The target was the ribosome-associated translation inhibitor RaiA.

Target sequence: MHVDIKTKGIELTEAIRSAVEQRLAKLESELERFGTAVSLEAVVGKTTEHHNKGPFFRAELRVGLPGKFVYAEAEDEDLYVAIREAKDRARRQILDYKSKFDDQTRVTNNQSSLELLHDQETHSEEF

Starting minibinder sequence: MKLTAEQLAEISNVIEFTIDDVKFGMAGLSEREARENLIEVRAALRELERMGQLTELLREIKKEAEEML

The predicted pose of the binder on its target:
């Protein structure tokens, strides 16, 4: 999968790139099951529009799925809170997409090697 | 005692990933597993808070975990 990280109003340093990549890694992994043509773009940046306290941050996520485009954004005083909120909003849309996809592709219950597919799909996200 | 920045970052990632699995159900957790994970997350966050190492992100996650329990 291709992940693209851009910035707005701040420089894209290696520290910022690494931090954003770390926080998107699990989402990236979760998206790969929809195919290799899936895409994720993150745009993170500062805004100077808030006058009461130091800079605020904005995070935008753009997810390309087969037949679906997902957009989410959030702002917060803390960059990583903004990123997490944007991820949460994107995940809600991705879950809705996944549910509709599963309903339409129930054919695996009828004939395929279901146990192998179940093992692959139920491999633990456990810690 | 006090965690290093590296240790804190590692634990913070584990906490975040754990609660996300509960929130969004993408990992296929049973209700019992989800509750057990939330209890573990809450306990870890309370310990980090007692140690004075609760970041702003972790504070938000702690609030979420407590609301879900």
């Amino acid at each position: 999968m291709h992940v693209d990280i851009k910035t707005k109003g701040i420089e894209l340093t290696e520290a910022i790139r690494s931090a954003v990549e770390q926080r998107l890694a699990k989402l990236e992994s979760e998206l790969e099951r929809f195919g290799t043509a899936v895409s994720l773009e993150a745009v993170v940046g500062k805004t100077t529009e808030h006058h009461n306290k130091g800079p605020f941050f904005r995070a935008e996520l753009r997810v390309g799925l087969p037949g679906k485009f997902v957009y989410a954004e959030a702002e917060d005083e803390d960059l990583y809170v903004a990123i997490r909120e944007a991820k949460d909003r994107a995940r809600r849309q991705i879950l809705d997409y996944k549910s509709k996809f599963d309903d339409q592709t129930r054919v695996t219950n009828n004939q395929s090697s279901l146990e192998l597919l179940h093992d692959q799909e139920t491999h633990s996200e456990e810690f | 005692m006090k965690l290093t920045a590296e240790q804190l970052a590692e634990i913070s990632n584990v906490i975040e990933f754990t609660i996300d699995d509960v929130k969004f159900g993408m990992a296929g957790l049973s209700e019992r597993e989800a509750r057990e994970n939330l209890i573990e997350v809450r306990a870890a966050l309370r310990e980090l808070e007692r140690m004075g190492q609760l970041t702003e992100l972790l504070r938000e996650i702690k609030k979420e975990a407590e609301e879900m329990l």

All structures and binding effects described here were computed, and none was measured.

The first variant changed glutamate 56 to histidine and glutamate 64 to isoleucine in helix 3 of the starting binder, the initial reference. Glu56 had grazed target Asp78 and Val81, while Glu64 had formed a salt bridge with target Arg84 near the like-charged Asp88. The pair was predicted to be unfavorable for binding and was not kept. No reliable pose emerged, although removing the charge that paired with Arg84 may have contributed.

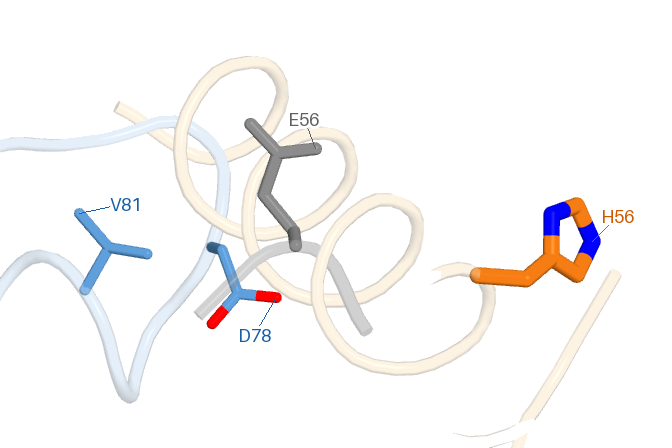
Binder glutamate 56 (gray) to histidine (orange), with target Asp78 and Val81 (blue). Each close-up shows one of several predicted models, with close polar atoms joined by dashes; the discussion ignores those that don't recur across predictions.

Glutamate 33 to tyrosine altered a helix 2 residue that had made no consistent target contact. Predicted binding under this substitution was impaired, and the reference stood. The variant could not be placed with confidence, and the contacts did not explain the loss.

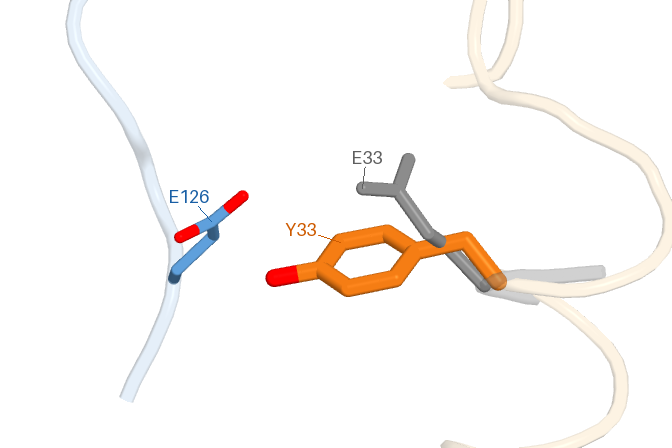
Glutamate 33 to tyrosine, with target Glu126.

Lysine 23 to glutamine removed a helix 1 charge that had paired with target Asp88 but lain close to target Arg84 and Arg92. When it was introduced, computed binding was essentially unchanged, and Lys23 was retained. Gln23 hydrogen-bonded to Arg84 in a shifted pose, where binder Phe24 exchanged packing on target Asp88 for Leu27. Relief of repulsion may have offset the lost salt bridge.

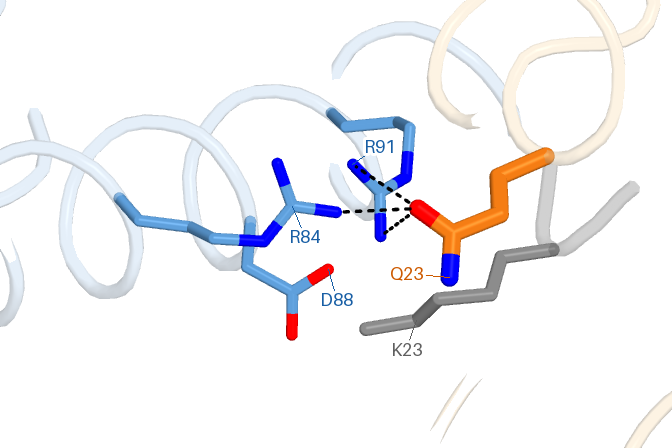
Lysine 23 to glutamine, with target Arg84, Asp88 and Arg91.

Isoleucine 19 to tyrosine in helix 1 was combined with isoleucine 61 to serine in helix 3. Ile61 had rested against target Arg84, which Ile19 only brushed. The predictions suggested a less potent binder, and both isoleucines stayed. The pose was uncertain; serine may have been too small to support the arginine, or tyrosine too bulky beside it.

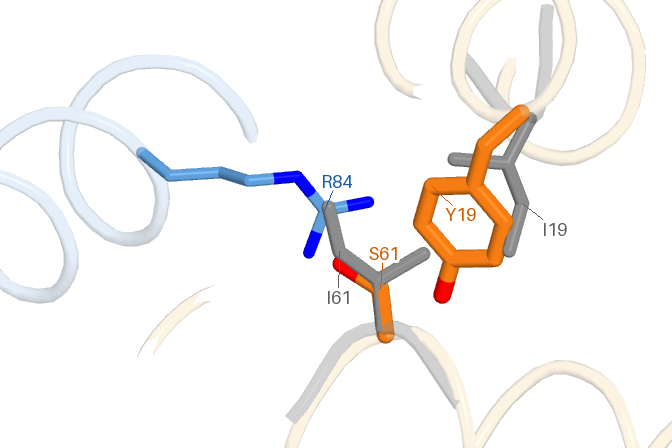
Isoleucine 61 to serine and isoleucine 19 to tyrosine, with target Arg84.

Glutamate 16 to arginine and lysine 23 to tyrosine both lay in helix 1. Glu16 had formed salt bridges with target Arg23 and Lys87, and Lys23 with target Asp88. The combination was computed to be unfavorable for binding and was set aside. No dependable pose resulted, but an arginine facing basic target residues would plausibly turn attraction into repulsion.

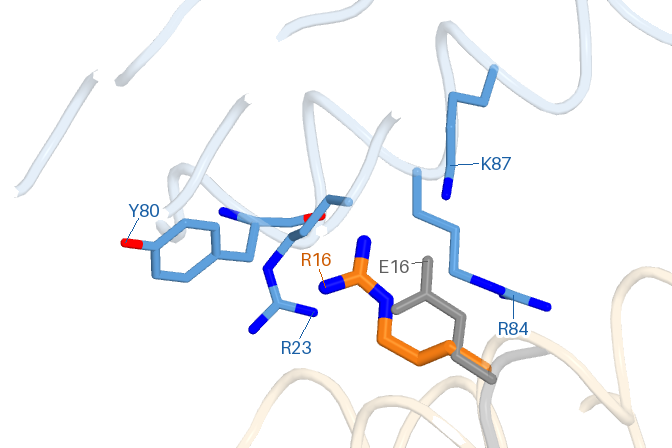
Glutamate 16 to arginine, with target Arg23, Tyr80, Arg84 and Lys87.

Phenylalanine 17 to asparagine in helix 1 accompanied glutamate 56 to proline. Phe17 had lain against target Lys26, and Glu56 had lightly touched target Asp78 and Val81. Modelled binding was improved, and this variant became the reference. Asn17 kept the Lys26 contact, while Pro56 settled against Asp78. Removing a negative charge near that aspartate may have helped, though neither substitution was tested alone.

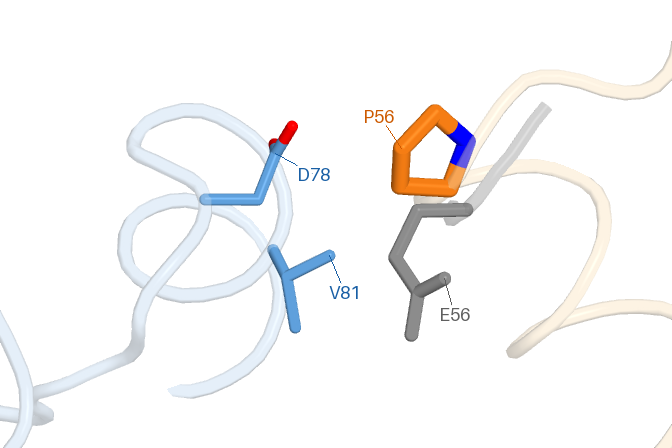
Glutamate 56 to proline, with target Asp78 and Val81.

Glutamate 16 to aspartate and aspartate 21 to glutamate changed the lengths of two helix 1 acids. Glu16 now paired with target Arg84 and Lys87, and Asp21 with target Lys26 near Glu30. When both were introduced, predicted binding was weakened, so neither was kept. The new residues preserved those salt bridges, but the pose shifted and binder Asp20 lost its bridge to Arg84. Side-chain reach therefore appeared to matter as well as charge.

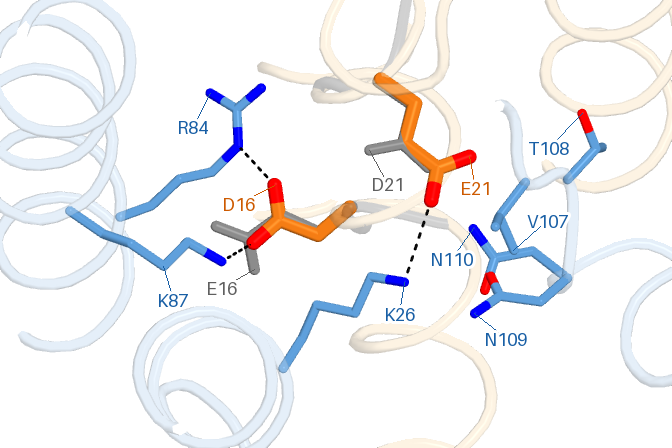
Glutamate 16 to aspartate and aspartate 21 to glutamate, with target residues including Lys26, Arg84 and Lys87.

Glutamate 16 to tryptophan was paired with methionine 26 to asparagine. Glu16 had bridged to target Arg84 and Lys87, and Met26, in the loop after helix 1, had leaned on target Glu30 and Leu95. The variant was expected to bind far less potently than the reference and was dropped. It had no reliable pose, possibly because it gave up both charge pairing and nonpolar packing.

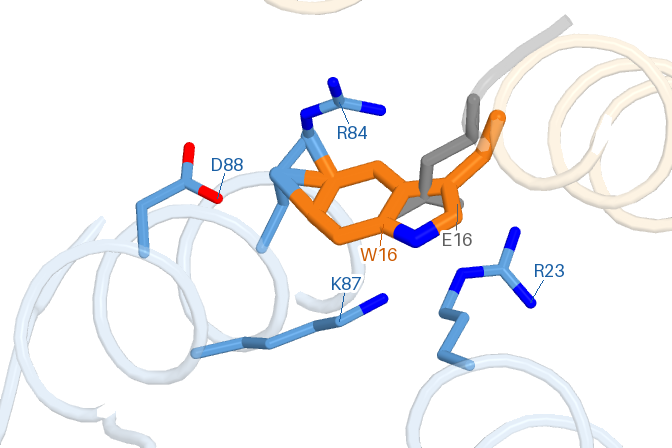
Glutamate 16 to tryptophan, with target Arg23, Arg84, Lys87 and Asp88.

Glutamate 16 to histidine came with aspartate 20 to glutamate, one helical turn away. Both original acids had paired with target Arg84, with Glu16 also reaching Lys87 and Asp20 reaching Arg91. The substitutions were predicted to be strongly unfavorable for binding and were discarded. The complex could not be modelled confidently; losing one acid and lengthening the other may have disrupted their shared salt-bridge network.

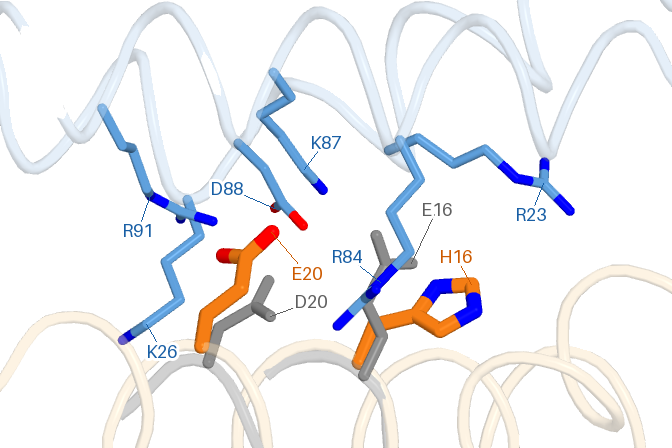
Aspartate 20 to glutamate and glutamate 16 to histidine, with target residues including Arg84, Lys87 and Arg91.

Asparagine 13 to glutamine in helix 1 was combined with methionine 26 to isoleucine. Asn13 had skimmed target Gln22, and Met26 had contacted target Glu30 and Leu95. Computed binding was impaired, leaving the reference in place. Gln13 grazed target Gln22 and Arg23, while Ile26 kept Glu30 and traded Leu95 for Arg91. Isoleucine's branching near the backbone may have suited the loop poorly, but its effect was not isolated.

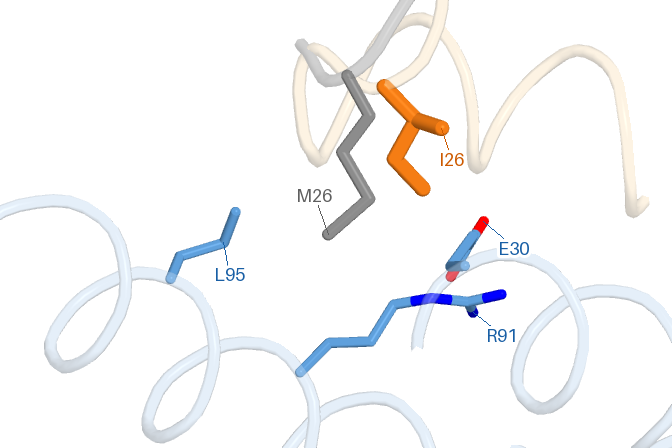
Methionine 26 to isoleucine, with target Glu30, Arg91 and Leu95.

The next variant carried isoleucine 19 to tryptophan and leucine 57 to glutamine. Ile19 had just reached target Arg84, whereas Leu57 in helix 3 had nestled against target Tyr80, Val81 and Arg84. When the pair was introduced, modelled binding was weakened, and it was not adopted. The binder took a different pose in which neither new residue held a target contact. Polar glutamine probably matched the nonpolar patch poorly, although tryptophan's bulk could also have contributed.

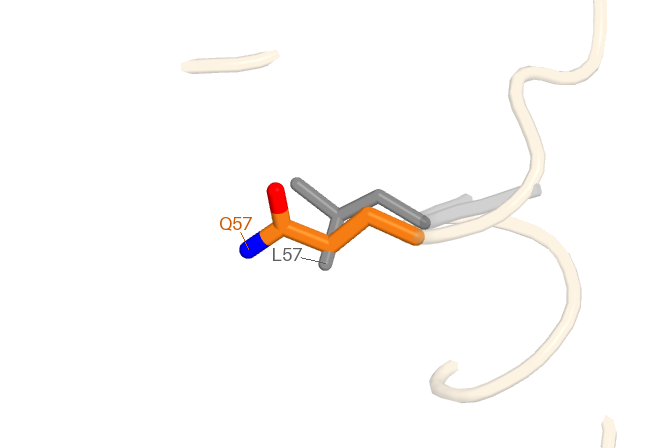
Leucine 57 to glutamine, with no target residue near enough to be drawn.

Asparagine 17 to aspartate accompanied aspartate 20 to glycine. Asn17 had rested on target Lys26, and Asp20 had formed salt bridges with target Arg84 and Arg91. The computation suggested lower binding potency, and the reference was retained. Asp17 still met Lys26, but Gly20 only brushed Arg91, and binder Glu16 lost its bridge to Arg84. Loss of the Asp20 carboxylate was a plausible cause, perhaps compounded by glycine's low helix propensity.

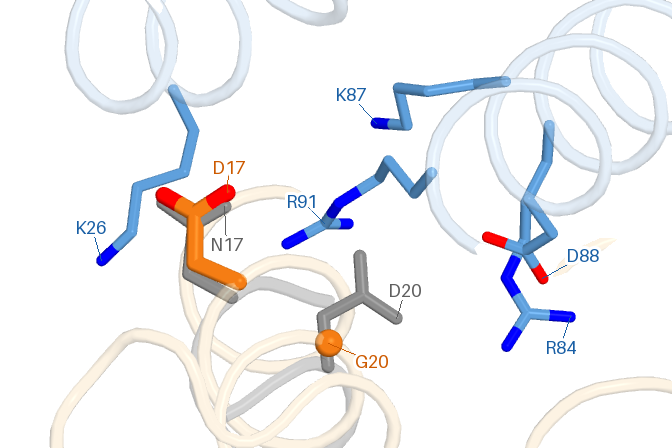
Aspartate 20 to glycine and asparagine 17 to aspartate, with target residues including Lys26, Arg84 and Arg91.

Asparagine 13 to tyrosine enlarged a residue in marginal contact with target Gln22. It was predicted to be unfavorable for binding and was not kept. Tyr13 packed against Gln22, but binder Glu16 lost its salt bridges to target Arg84 and Lys87. The ring apparently gained local contact at the expense of more valuable charge pairs.

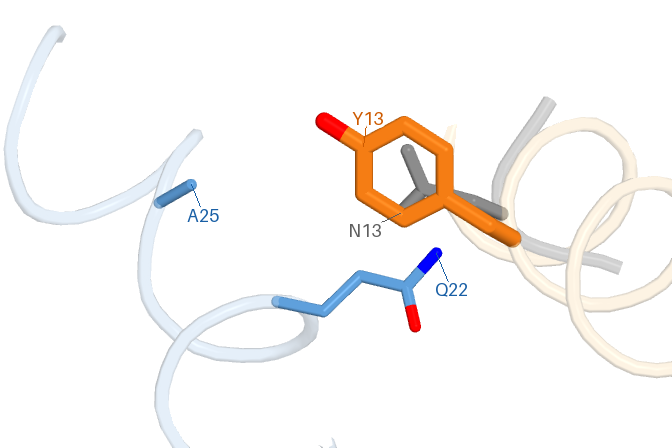
Asparagine 13 to tyrosine, with target Gln22 and Ala25.

Serine 12 to threonine added a methyl group to a helix 1 residue with no persistent target contact. Predicted binding under this substitution was improved, and the variant became the reference. Thr12 lightly touched target Arg23, and binder Leu57 gained packing on the same arginine. The methyl group may have helped position that side chain, outweighing a new approach of binder Glu60 to the like-charged target Glu85.

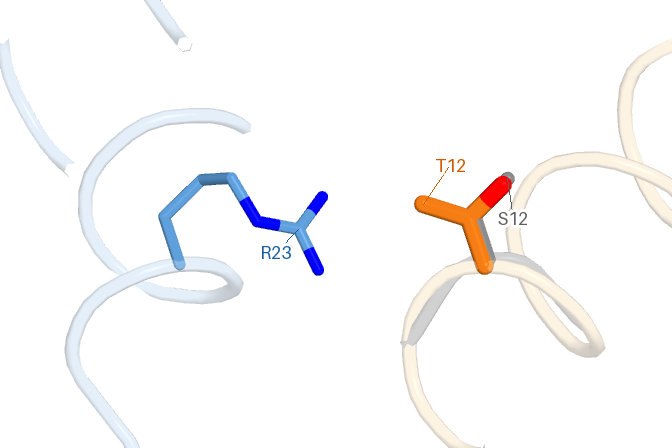
Serine 12 to threonine, with target Arg23.

Threonine 12 to glutamate placed an acid at that light contact with target Arg23. When it was introduced, computed binding was weakened, and Thr12 stayed. Glu12 formed a salt bridge with Arg23, while binder Leu57 lost its packing there. The new charge pair may not have repaid the cost of ordering and partly desolvating a longer side chain.

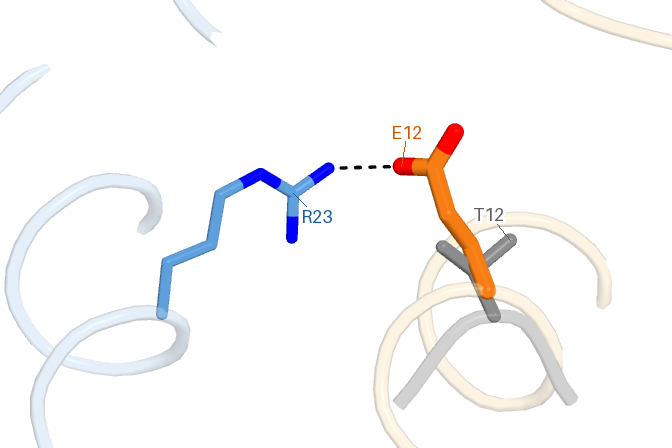
Threonine 12 to glutamate, with target Arg23.

Methionine 26 to leucine was combined with glutamate 60 to valine. Met26 had lain against target Glu30 and Leu95, and Glu60 in helix 3 had sat near target Glu85. The predictions suggested a more potent binder, and both substitutions were adopted. Leu26 contacted target Glu30 and Arg91, and Val60 packed against target Val81, although binder Leu57 lost contact with target Arg23. Replacing charge repulsion with nonpolar packing at position 60 offered a likely explanation, but the two contributions were not separated.

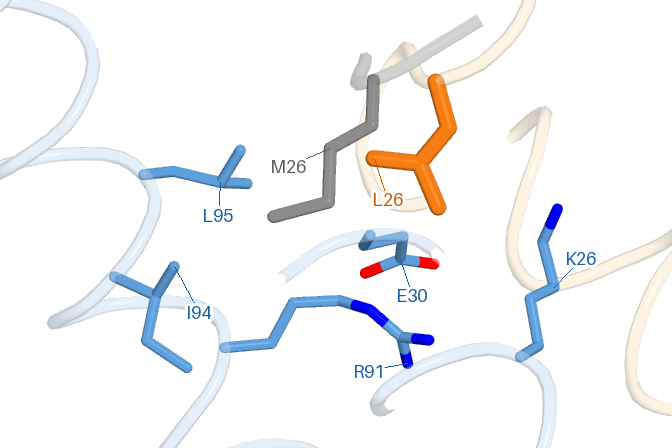
Methionine 26 to leucine, with target residues including Glu30, Arg91 and Leu95.

This variant was the best overall, with a confidently modelled interface and predicted binding far better than at the start. It carried Thr12, Asn17, Leu26, Pro56 and Val60.

Final sequence: MKLTAEQLAEITNVIENTIDDVKFGLAGLSEREARENLIEVRAALRELERMGQLTPLLRVIKKEAEEML

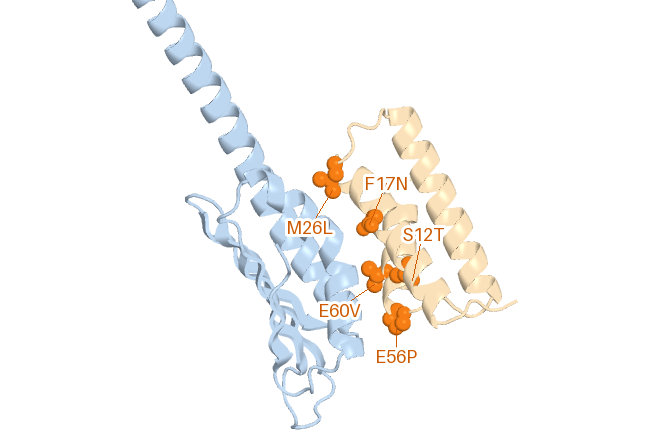
The final complex, with the target pale blue, the binder pale orange and side chains that differ from the start as orange spheres.

Overall, the predictions favored an acidic face on binder helix 1 against the target's basic residues: Glu16 paired with target Arg23, Arg84 and Lys87, Asp20 with target Arg84 and Arg91, and Asp21 with target Lys26. Glu64 in helix 3 also engaged target Arg84. Nonpolar side chains flanked these charges, with binder Phe24 and Leu26 around target Arg91, and binder Pro56, Leu57, Val60 and Ile61 covering target Asp78, Tyr80, Val81 and Arg84. Compact, neutral polar residues suited binder positions 12, 13 and 17, and position 23 accepted lysine or glutamine. The predictions disfavored glutamate at 12 and tyrosine at 13 or 33. On the less direct evidence of paired substitutions, they also disfavored removing or resizing the salt-bridging acids, placing aromatics at 19, and making 26, 57 or 61 polar.